The target is a DNA-binding transcriptional regulator of the MerR family, from Actinomycetes.

Target sequence: MLIGEVARRSGVSARMLRHYDALGLVRPTGRTVGGYREYSAEDIRRIFRVESLRSLGLSLRQVARALDDPAMTPSALVGDLIRWTEERLERERELLDRLRAIDASAPEDWPGSCGSSTCSRGSPRAARHAGSRPC

Starting minibinder: MEFTRKEKLMALKNAMRNLPLDEAKEVFKENSRRLKEAGELDDELIAAIKKSMKGASPENREFVEKYLQ

In silico complex, binder last:
Amino acid sequence: MLIGEVARRSGVSARMLRHYDALGLVRPTGRTVGGYREYSAEDIRRIFRVESLRSLGLSLRQVARALDDPAMTPSALVGDLIRWTEERLERERELLDRLRAIDASAPEDWPGSCGSSTCSRGSPRAARHAGSRPC
Amino acid sequence: MEFTRKEKLMALKNAMRNLPLDEAKEVFKENSRRLKEAGELDDELIAAIKKSMKGASPENREFVEKYLQ
Repeated sequence: MLIGEVARRSGVSARMLRHYDALGLVRPTGRTVGGYREYSAEDIRRIFRVESLRSLGLSLRQVARALDDPAMTPSALVGDLIRWTEERLERERELLDRLRAIDASAPEDWPGSCGSSTCSRGSPRAARHAGSRPC
Repeated sequence: MEFTRKEKLMALKNAMRNLPLDEAKEVFKENSRRLKEAGELDDELIAAIKKSMKGASPENREFVEKYLQ
């Protein structure tokens, strides 16, 4: 199957398919006499494996390791993603705590402090209002 | 070669996740047409498609929901 039809039937652009070939993620098994890429059924199944792993949030580098490492079972992969997600959540929580501490440490701008009826502050909830989109 | 029902579903997901709206529409229409011709586009698969759109752009999701009505 030539790259154009593979792209139409897989939902992966021909540009991305050429990129997968260049990275060695998915190499077409054959080529025509004219040098056109010819994908086998196995190659197409590998394209879908790559897309499946990408849909879990893996980078192309992580996908390459997962495909080349026989110890990288689906269970091991999901475990790694959970662990990375937990680490990300922890960093996000730490950032949120720092932002809250900075907001709390600006007494001149604190809502209701020093008789400030002209609240340019409102930074906790009014900042959320200033983001007038439903977010 | 013949794509499985699962592979056709993945193609729909790939298009909505990886392609801008204009290109995604065409790939989605092609693969949904193939599913319909094979008699594979039932209520269960439609529900699976809608569930998979949670990760898609608002534009692509709106298109899919309208198209599947």

All structures and outcomes here are computed predictions, so experiments could show something different.

## Trial 1: Met10Leu, Asn14Gln, Leu19Thr

Together, Met10Leu, Asn14Gln and Leu19Thr appear detrimental to predicted binding. In the starting design, the binder's first helix places Met10 against the target's Phe48 and Ser52, while Asn14 hydrogen-bonds to the backbone of target Ser10. Binder Leu19, in the following loop, rests on target Ser13. The variant has no reliable docked position, so its contacts are unknown. Lengthening the amide at 14 could spoil that hydrogen bond, but no mutation can be singled out.

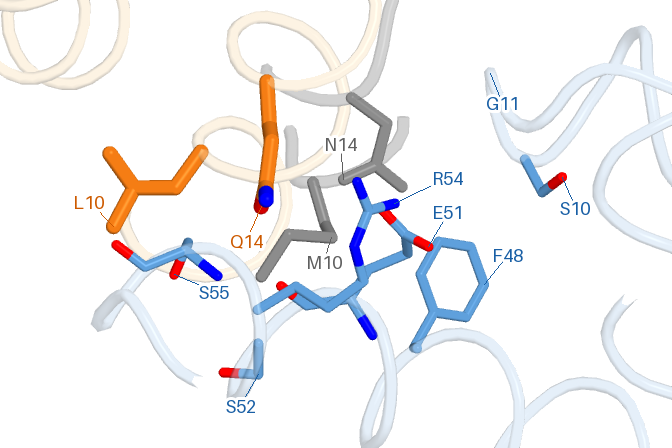
Asn14Gln and Met10Leu are overlaid on the earlier pose near target Ser10, Gly11, Phe48, Glu51 and Ser52, with old side chains gray, new ones orange and target residues blue. In every panel, a dashed line is a polar contact in that particular model; a bond that most other predictions lack is treated as absent in the text.

## Trial 2: Asn31Glu

Asn31Glu, when placed in the incumbent (the best design so far, still the starting one), is predicted to be unfavorable to binding. Asn31, on the binder's second helix, hydrogen-bonds to the backbone of target Arg8, and the variant cannot be placed with confidence. An acid looks attractive beside arginines, but glutamate is longer and cannot donate a hydrogen bond, so it probably cannot do the same job.

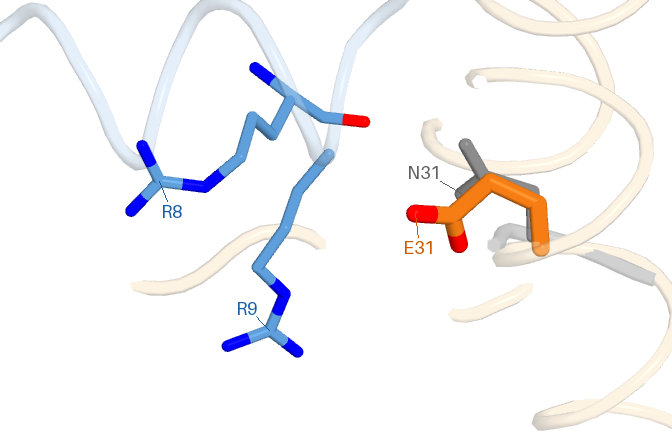
Asn31Glu is overlaid on the earlier pose beside target Arg8 and Arg9.

## Trial 3: Phe3Tyr, Ala15His, Arg34Gln

Relative to the incumbent, Phe3Tyr, Ala15His and Arg34Gln seem to disfavor the modelled complex. Binder Phe3 reaches from the N-terminal loop into a largely nonpolar patch formed by target Met1, Arg9, Ile44 and Phe48. Binder Ala15 grazes target Gly11, and binder Arg34 lies against the like-charged Arg9. No dependable pose emerges. Removing that repulsion ought to help, so the added hydroxyl or the bulkier histidine may be the problem.

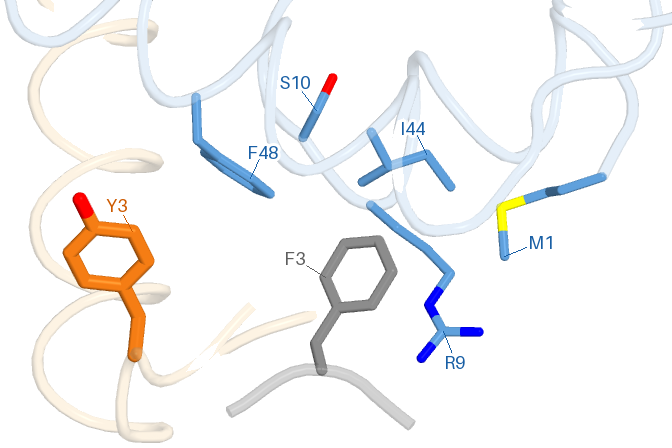
Phe3Tyr is overlaid on the earlier pose among target Met1, Arg9, Ile44 and Phe48.

## Trial 4: Leu41Phe

Predicted binding after Leu41Phe is stronger. Neither side chain at this binder loop position keeps in contact with the target, and binder Asn18 actually loses its hydrogen bond to target Glu51. The contacts don't explain the gain, though an effect on the binder's own packing is possible. This variant becomes the incumbent.

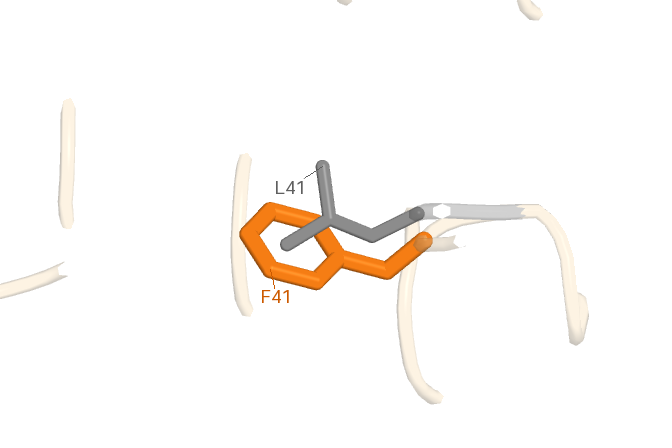
Leu41Phe is shown with no target residue close enough to draw.

## Trial 5: Ala11Ile

With Ala11Ile, predicted binding is much worse than the incumbent's. Ala11, on the binder's first helix, sits directly against target Ser10, and the isoleucine variant has no well-defined pose. The likely reason is space: a methyl group fits where a branched side chain would push the two proteins apart.

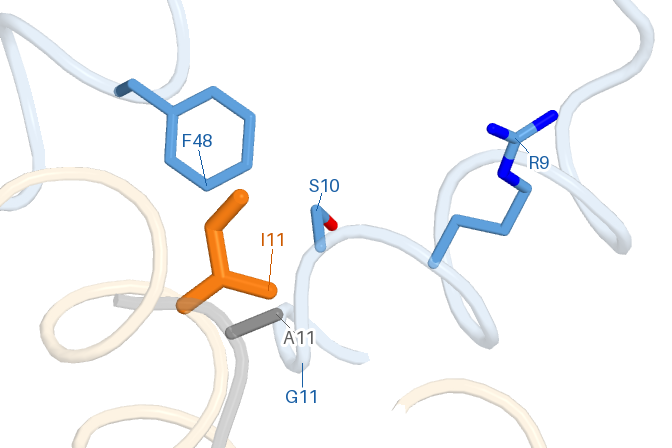
Ala11Ile is overlaid on the earlier pose near target Arg9, Ser10, Gly11 and Phe48.

## Trial 6: Phe3Leu, Leu19Trp, Glu30Lys

The combination of Phe3Leu, Leu19Trp and Glu30Lys appears highly detrimental to predicted binding. In the incumbent, Phe3 occupies the nonpolar patch, Leu19 lies over target Gly11 and Ser13, and Glu30 brushes target Arg9. The variant's placement is uncertain, and each mutation is suspect. Leucine offers less surface than phenylalanine, tryptophan adds bulk against the target's loop, and lysine brings positive charge toward an arginine.

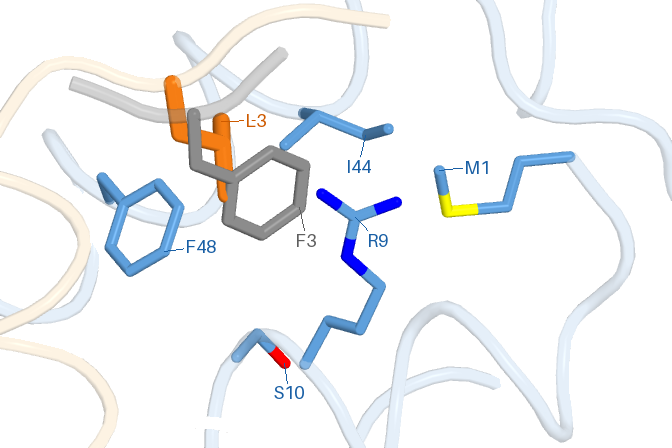
Phe3Leu is overlaid on the earlier pose among target Met1, Arg9, Ile44 and Phe48.

## Trial 7: Met10Phe, Leu19Phe, Val27Ile

It seems that Met10Phe, Leu19Phe and Val27Ile, when placed in the incumbent, are unfavorable to predicted binding. Binder Phe10 keeps target Phe48 but trades Ser52 for Glu51. Phe19 leaves target Gly11 and meets Val12, Ser13 and Met16, while Ile27 adds target Ala7 to valine's contacts with Arg8 and Gly11.

Binder Asn14 gains hydrogen bonds to target Glu51 and the Gly11 backbone, and binder Ala15 also bonds to Gly11, backbone to backbone. However, binder Asn31 and Arg34 stop resting against target Arg9. The bulkier residues may ease the second helix away, at a cost the new bonds don't cover.

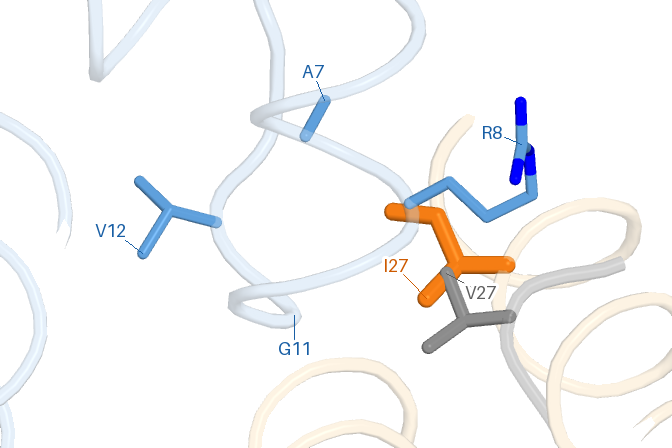
Val27Ile is shown with target Ala7, Arg8, Gly11 and Val12.

## Trial 8: Leu19Met

Relative to the incumbent, Leu19Met is predicted to strongly disfavor complex formation. Methionine keeps leucine's contacts with target Gly11 and Ser13 and adds Val12, while binder Asn31 no longer leans on target Arg9. These modest shifts don't account for so large a drop.

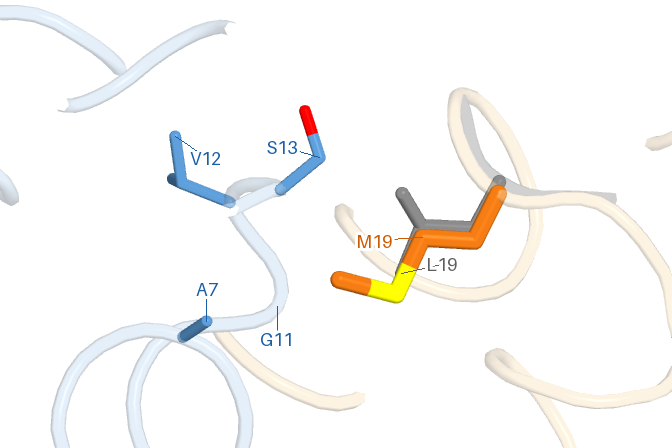
Leu19Met is shown with target Ala7, Gly11, Val12 and Ser13.

## Trial 9: Met10Gln, Ala11Gln, Val27Trp

After Met10Gln, Ala11Gln and Val27Trp, predicted binding is much weaker. The original residues lie against target Phe48 and Ser52, against Ser10, and against Arg8 and Gly11, respectively, whereas the variant finds no convincing pose. Gln10 would put a polar group beside an aromatic ring, and the other mutations enlarge side chains in apparently tight places. Crowding at 11 would agree with trial 5.

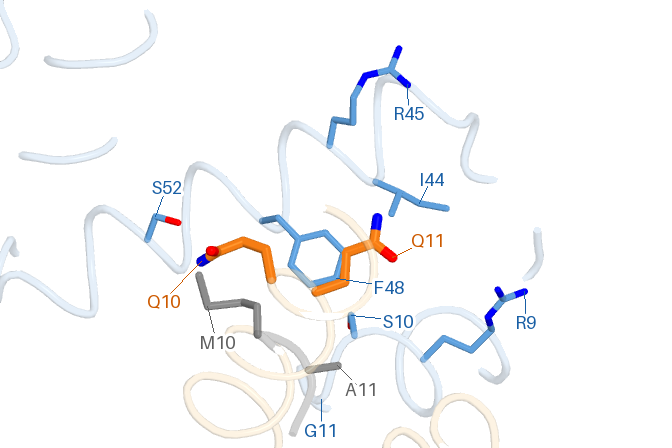
Met10Gln and Ala11Gln are overlaid on the earlier pose near target Ser10, Gly11, Phe48 and Ser52.

## Trial 10: Phe3Leu, Val27Ala, Ser32Ala

With Phe3Leu, Val27Ala and Ser32Ala, the binder is expected to bind far worse than the incumbent. Binder Ser32 has no lasting target contact, but the other mutations trim side chains facing the nonpolar patch and target Arg8 and Gly11. The complex cannot be modelled reliably. Phe3Leu also features in trial 6, which casts suspicion on losing the ring without proving it responsible.

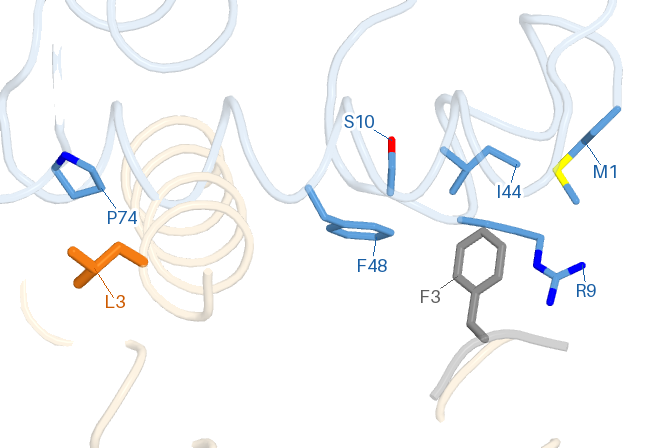
Phe3Leu is overlaid on the earlier pose near target Met1, Arg9, Ser10, Ile44 and Phe48.

## Trial 11: Leu19Met, Val27Ala, Arg34Glu

Together, Leu19Met, Val27Ala and Arg34Glu appear highly beneficial to predicted binding. On the binder's second helix, Glu34 forms a salt bridge with target Arg9, replacing a repulsive pairing. Ala27 keeps target Arg8 but gives up Gly11, and Met19 now lies across target Ala7, Gly11 and Val12, leaving Ser13. Binder Asn31 again stops leaning on Arg9.

Since Leu19Met alone fares badly, its partners evidently matter. The charge reversal is the most obvious explanation, and the smaller Ala27 may also make room for methionine, but neither is tested alone. All three mutations pass into the new incumbent.

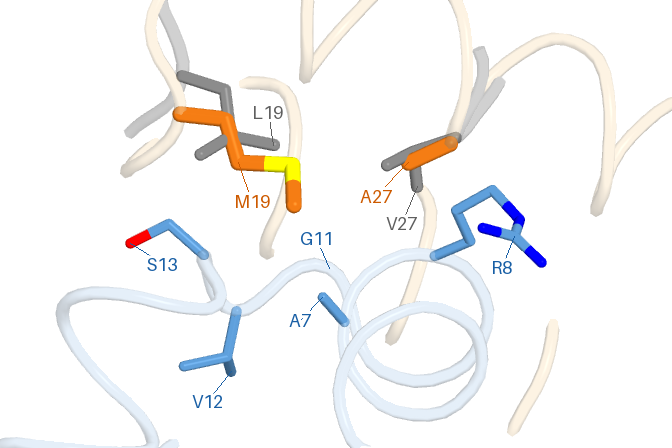
Leu19Met and Val27Ala are shown with target Ala7, Arg8, Gly11, Val12 and Ser13.

## Trial 12: Glu7Met, Met16Ile, Glu23Asp

Placed in the incumbent, Glu7Met, Met16Ile and Glu23Asp seem favorable to predicted binding. Binder position 7, on the first helix, touches target Phe48 before and after, and methionine is plausibly a better neighbor for that ring than a carboxylate. Position 16 stays out of contact, Asp23 loses glutamate's faint touch on target Ser13 and Ala14, and binder Asn14 comes away from target Glu51. The credit can't be divided, and all three mutations are carried forward.

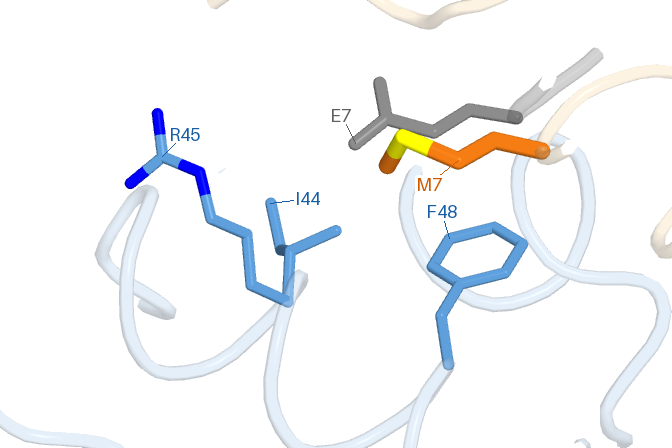
Glu7Met is shown with target Ile44, Arg45 and Phe48.

## Trial 13: Phe3Asn, Met10Leu, Ala27Ser

Relative to the incumbent, Phe3Asn, Met10Leu and Ala27Ser seem to strongly disfavor the modelled complex. The binder shifts on the target, and Asn3 holds none of phenylalanine's contacts. Leu10 keeps target Glu51 but loses Phe48 and Ser52, and the binder's Met1 leaves target Ala41. Ser27 does add a hydrogen bond to the target's Arg8 backbone, but that is apparently poor compensation for so much lost nonpolar contact.

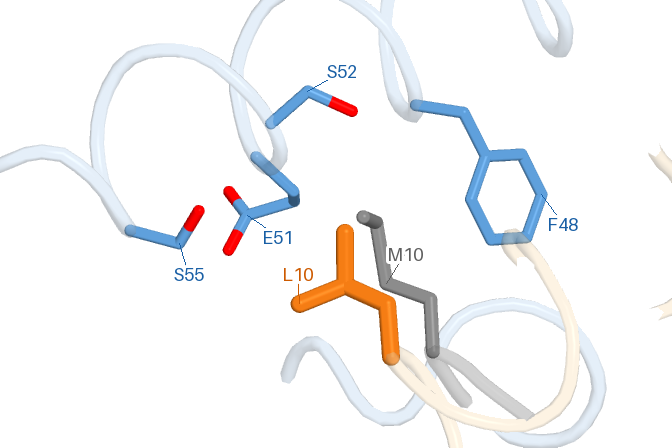
Met10Leu is shown with target Phe48, Glu51, Ser52 and Ser55.

## Trial 14: Met10Arg

Computed binding after Met10Arg is weaker. Methionine spans target Phe48, Glu51 and Ser52, whereas arginine keeps only Phe48 and makes no salt bridge with Glu51. Binder Asn14 regains its contact with Glu51, but that is not enough. The site seems to prefer a flexible, uncharged chain that can lie along the target's helix.

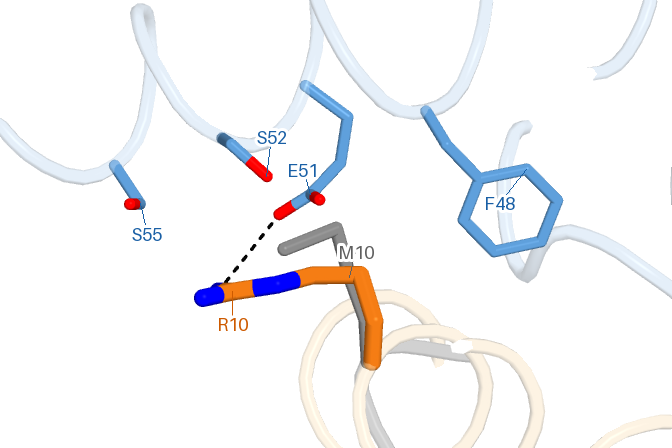
Met10Arg is shown with target Phe48, Glu51, Ser52 and Ser55.

## Trial 15: Met1Tyr, Phe3Trp, Glu26Trp

With Met1Tyr, Phe3Trp and Glu26Trp, predicted binding falls far below the incumbent's. Beforehand, binder Met1 rests on target Ala41 and Ile44, Phe3 sits in the adjoining patch, and Glu26 lies against target Arg8. Afterward there is no trustworthy pose. The larger rings may not fit, and Glu26Trp also removes an acid from beside an arginine.

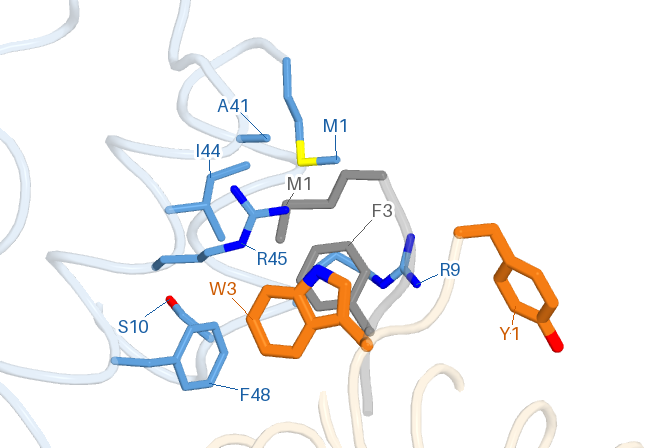
Phe3Trp and Met1Tyr are overlaid on the earlier pose near target Met1, Arg9, Ala41, Ile44 and Phe48.

## Trial 16: Met10Ala

Met10Ala appears highly detrimental to predicted binding. Without the side chain that spans target Phe48, Glu51 and Ser52, the binder has no clear docked position. Alanine is probably too short to reach them. Arginine, which still reaches Phe48, costs less, suggesting that this contact matters.

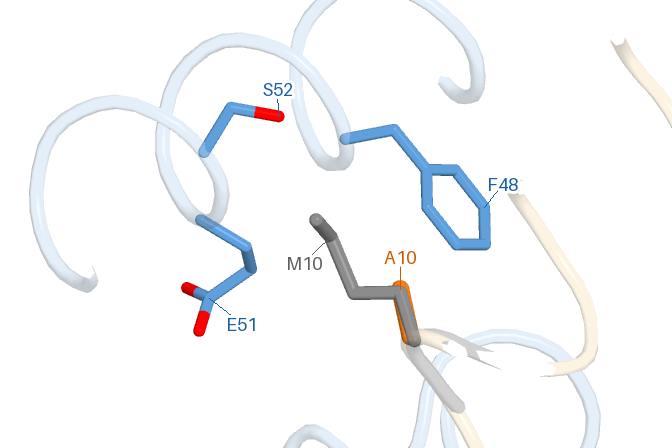
Met10Ala is overlaid on the earlier pose beside target Phe48, Glu51 and Ser52.

## Trial 17: Asn31Arg

It seems that Asn31Arg, when placed in the incumbent, is very unfavorable to predicted binding. It replaces the amide bonded to the target's Arg8 backbone, and no credible pose remains. Repulsion from target Arg8 and Arg9 may contribute, but glutamate also does poorly here, so the common cause is more likely the loss of a short, well-placed hydrogen bond.

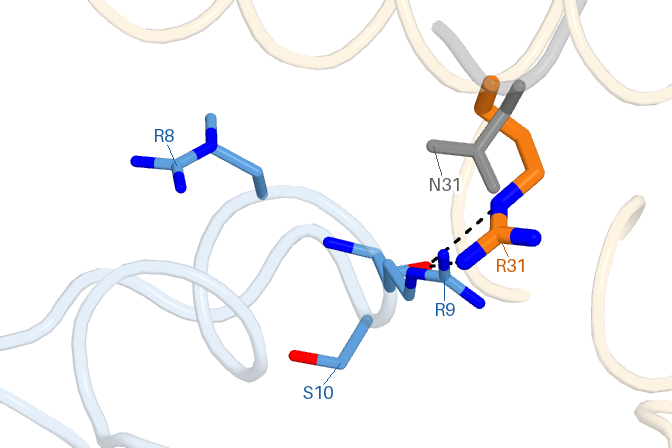
Asn31Arg is overlaid on the earlier pose beside target Arg8, Arg9 and Ser10.

## The final design

The best design overall comes from trial 12 and carries Glu7Met, Met16Ile, Leu19Met, Glu23Asp, Val27Ala, Arg34Glu and Leu41Phe. It is predicted to bind far better than the starting design, with a confidently modelled interface.

Final sequence: MEFTRKMKLMALKNAIRNMPLDDAKEAFKENSRELKEAGEFDDELIAAIKKSMKGASPENREFVEKYLQ

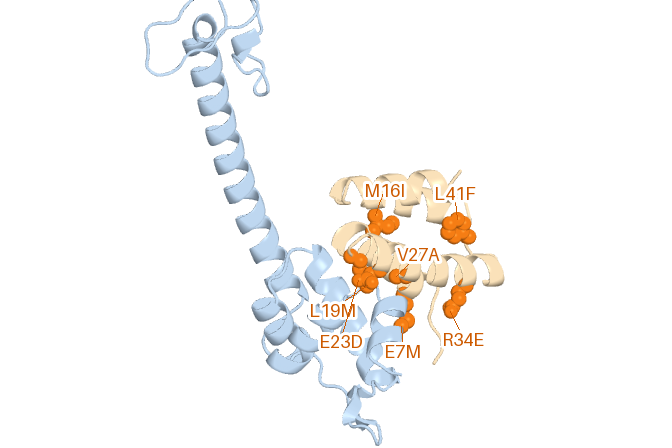
The final complex is shown with the target pale blue, the binder pale orange and side chains that differ from the start as orange spheres.

## What this target wants

The predictions favor nonpolar cover for the target's Met1, Ala41, Ile44 and Phe48, supplied by binder Met1, Phe3, Met7 and Met10. Position 10 does best with methionine, since alanine and arginine each lower predicted binding. Every variant replacing Phe3 also does worse, though always alongside other mutations.

Around the target's Ala7 to Val12, the predictions favor a close fit. That means a small residue at binder position 11, and asparagines at 14 and 31 to hydrogen-bond to the backbone of target Ser10 and Arg8. Met19 is favored only in the company of Ala27 and Glu34.

Target Arg8 and Arg9 appear to want acids on the binder's second helix. In the final model, Glu30 forms salt bridges with both despite lying near target Glu5, Glu34 pairs with Arg9, and Glu26 rests against Arg8. Phe41 is favored too, without touching the target.

The predictions argue against bulk at 11, either charge at 31, positive residues facing the arginines, and giving up nonpolar contact around target Phe48 for an extra hydrogen bond elsewhere.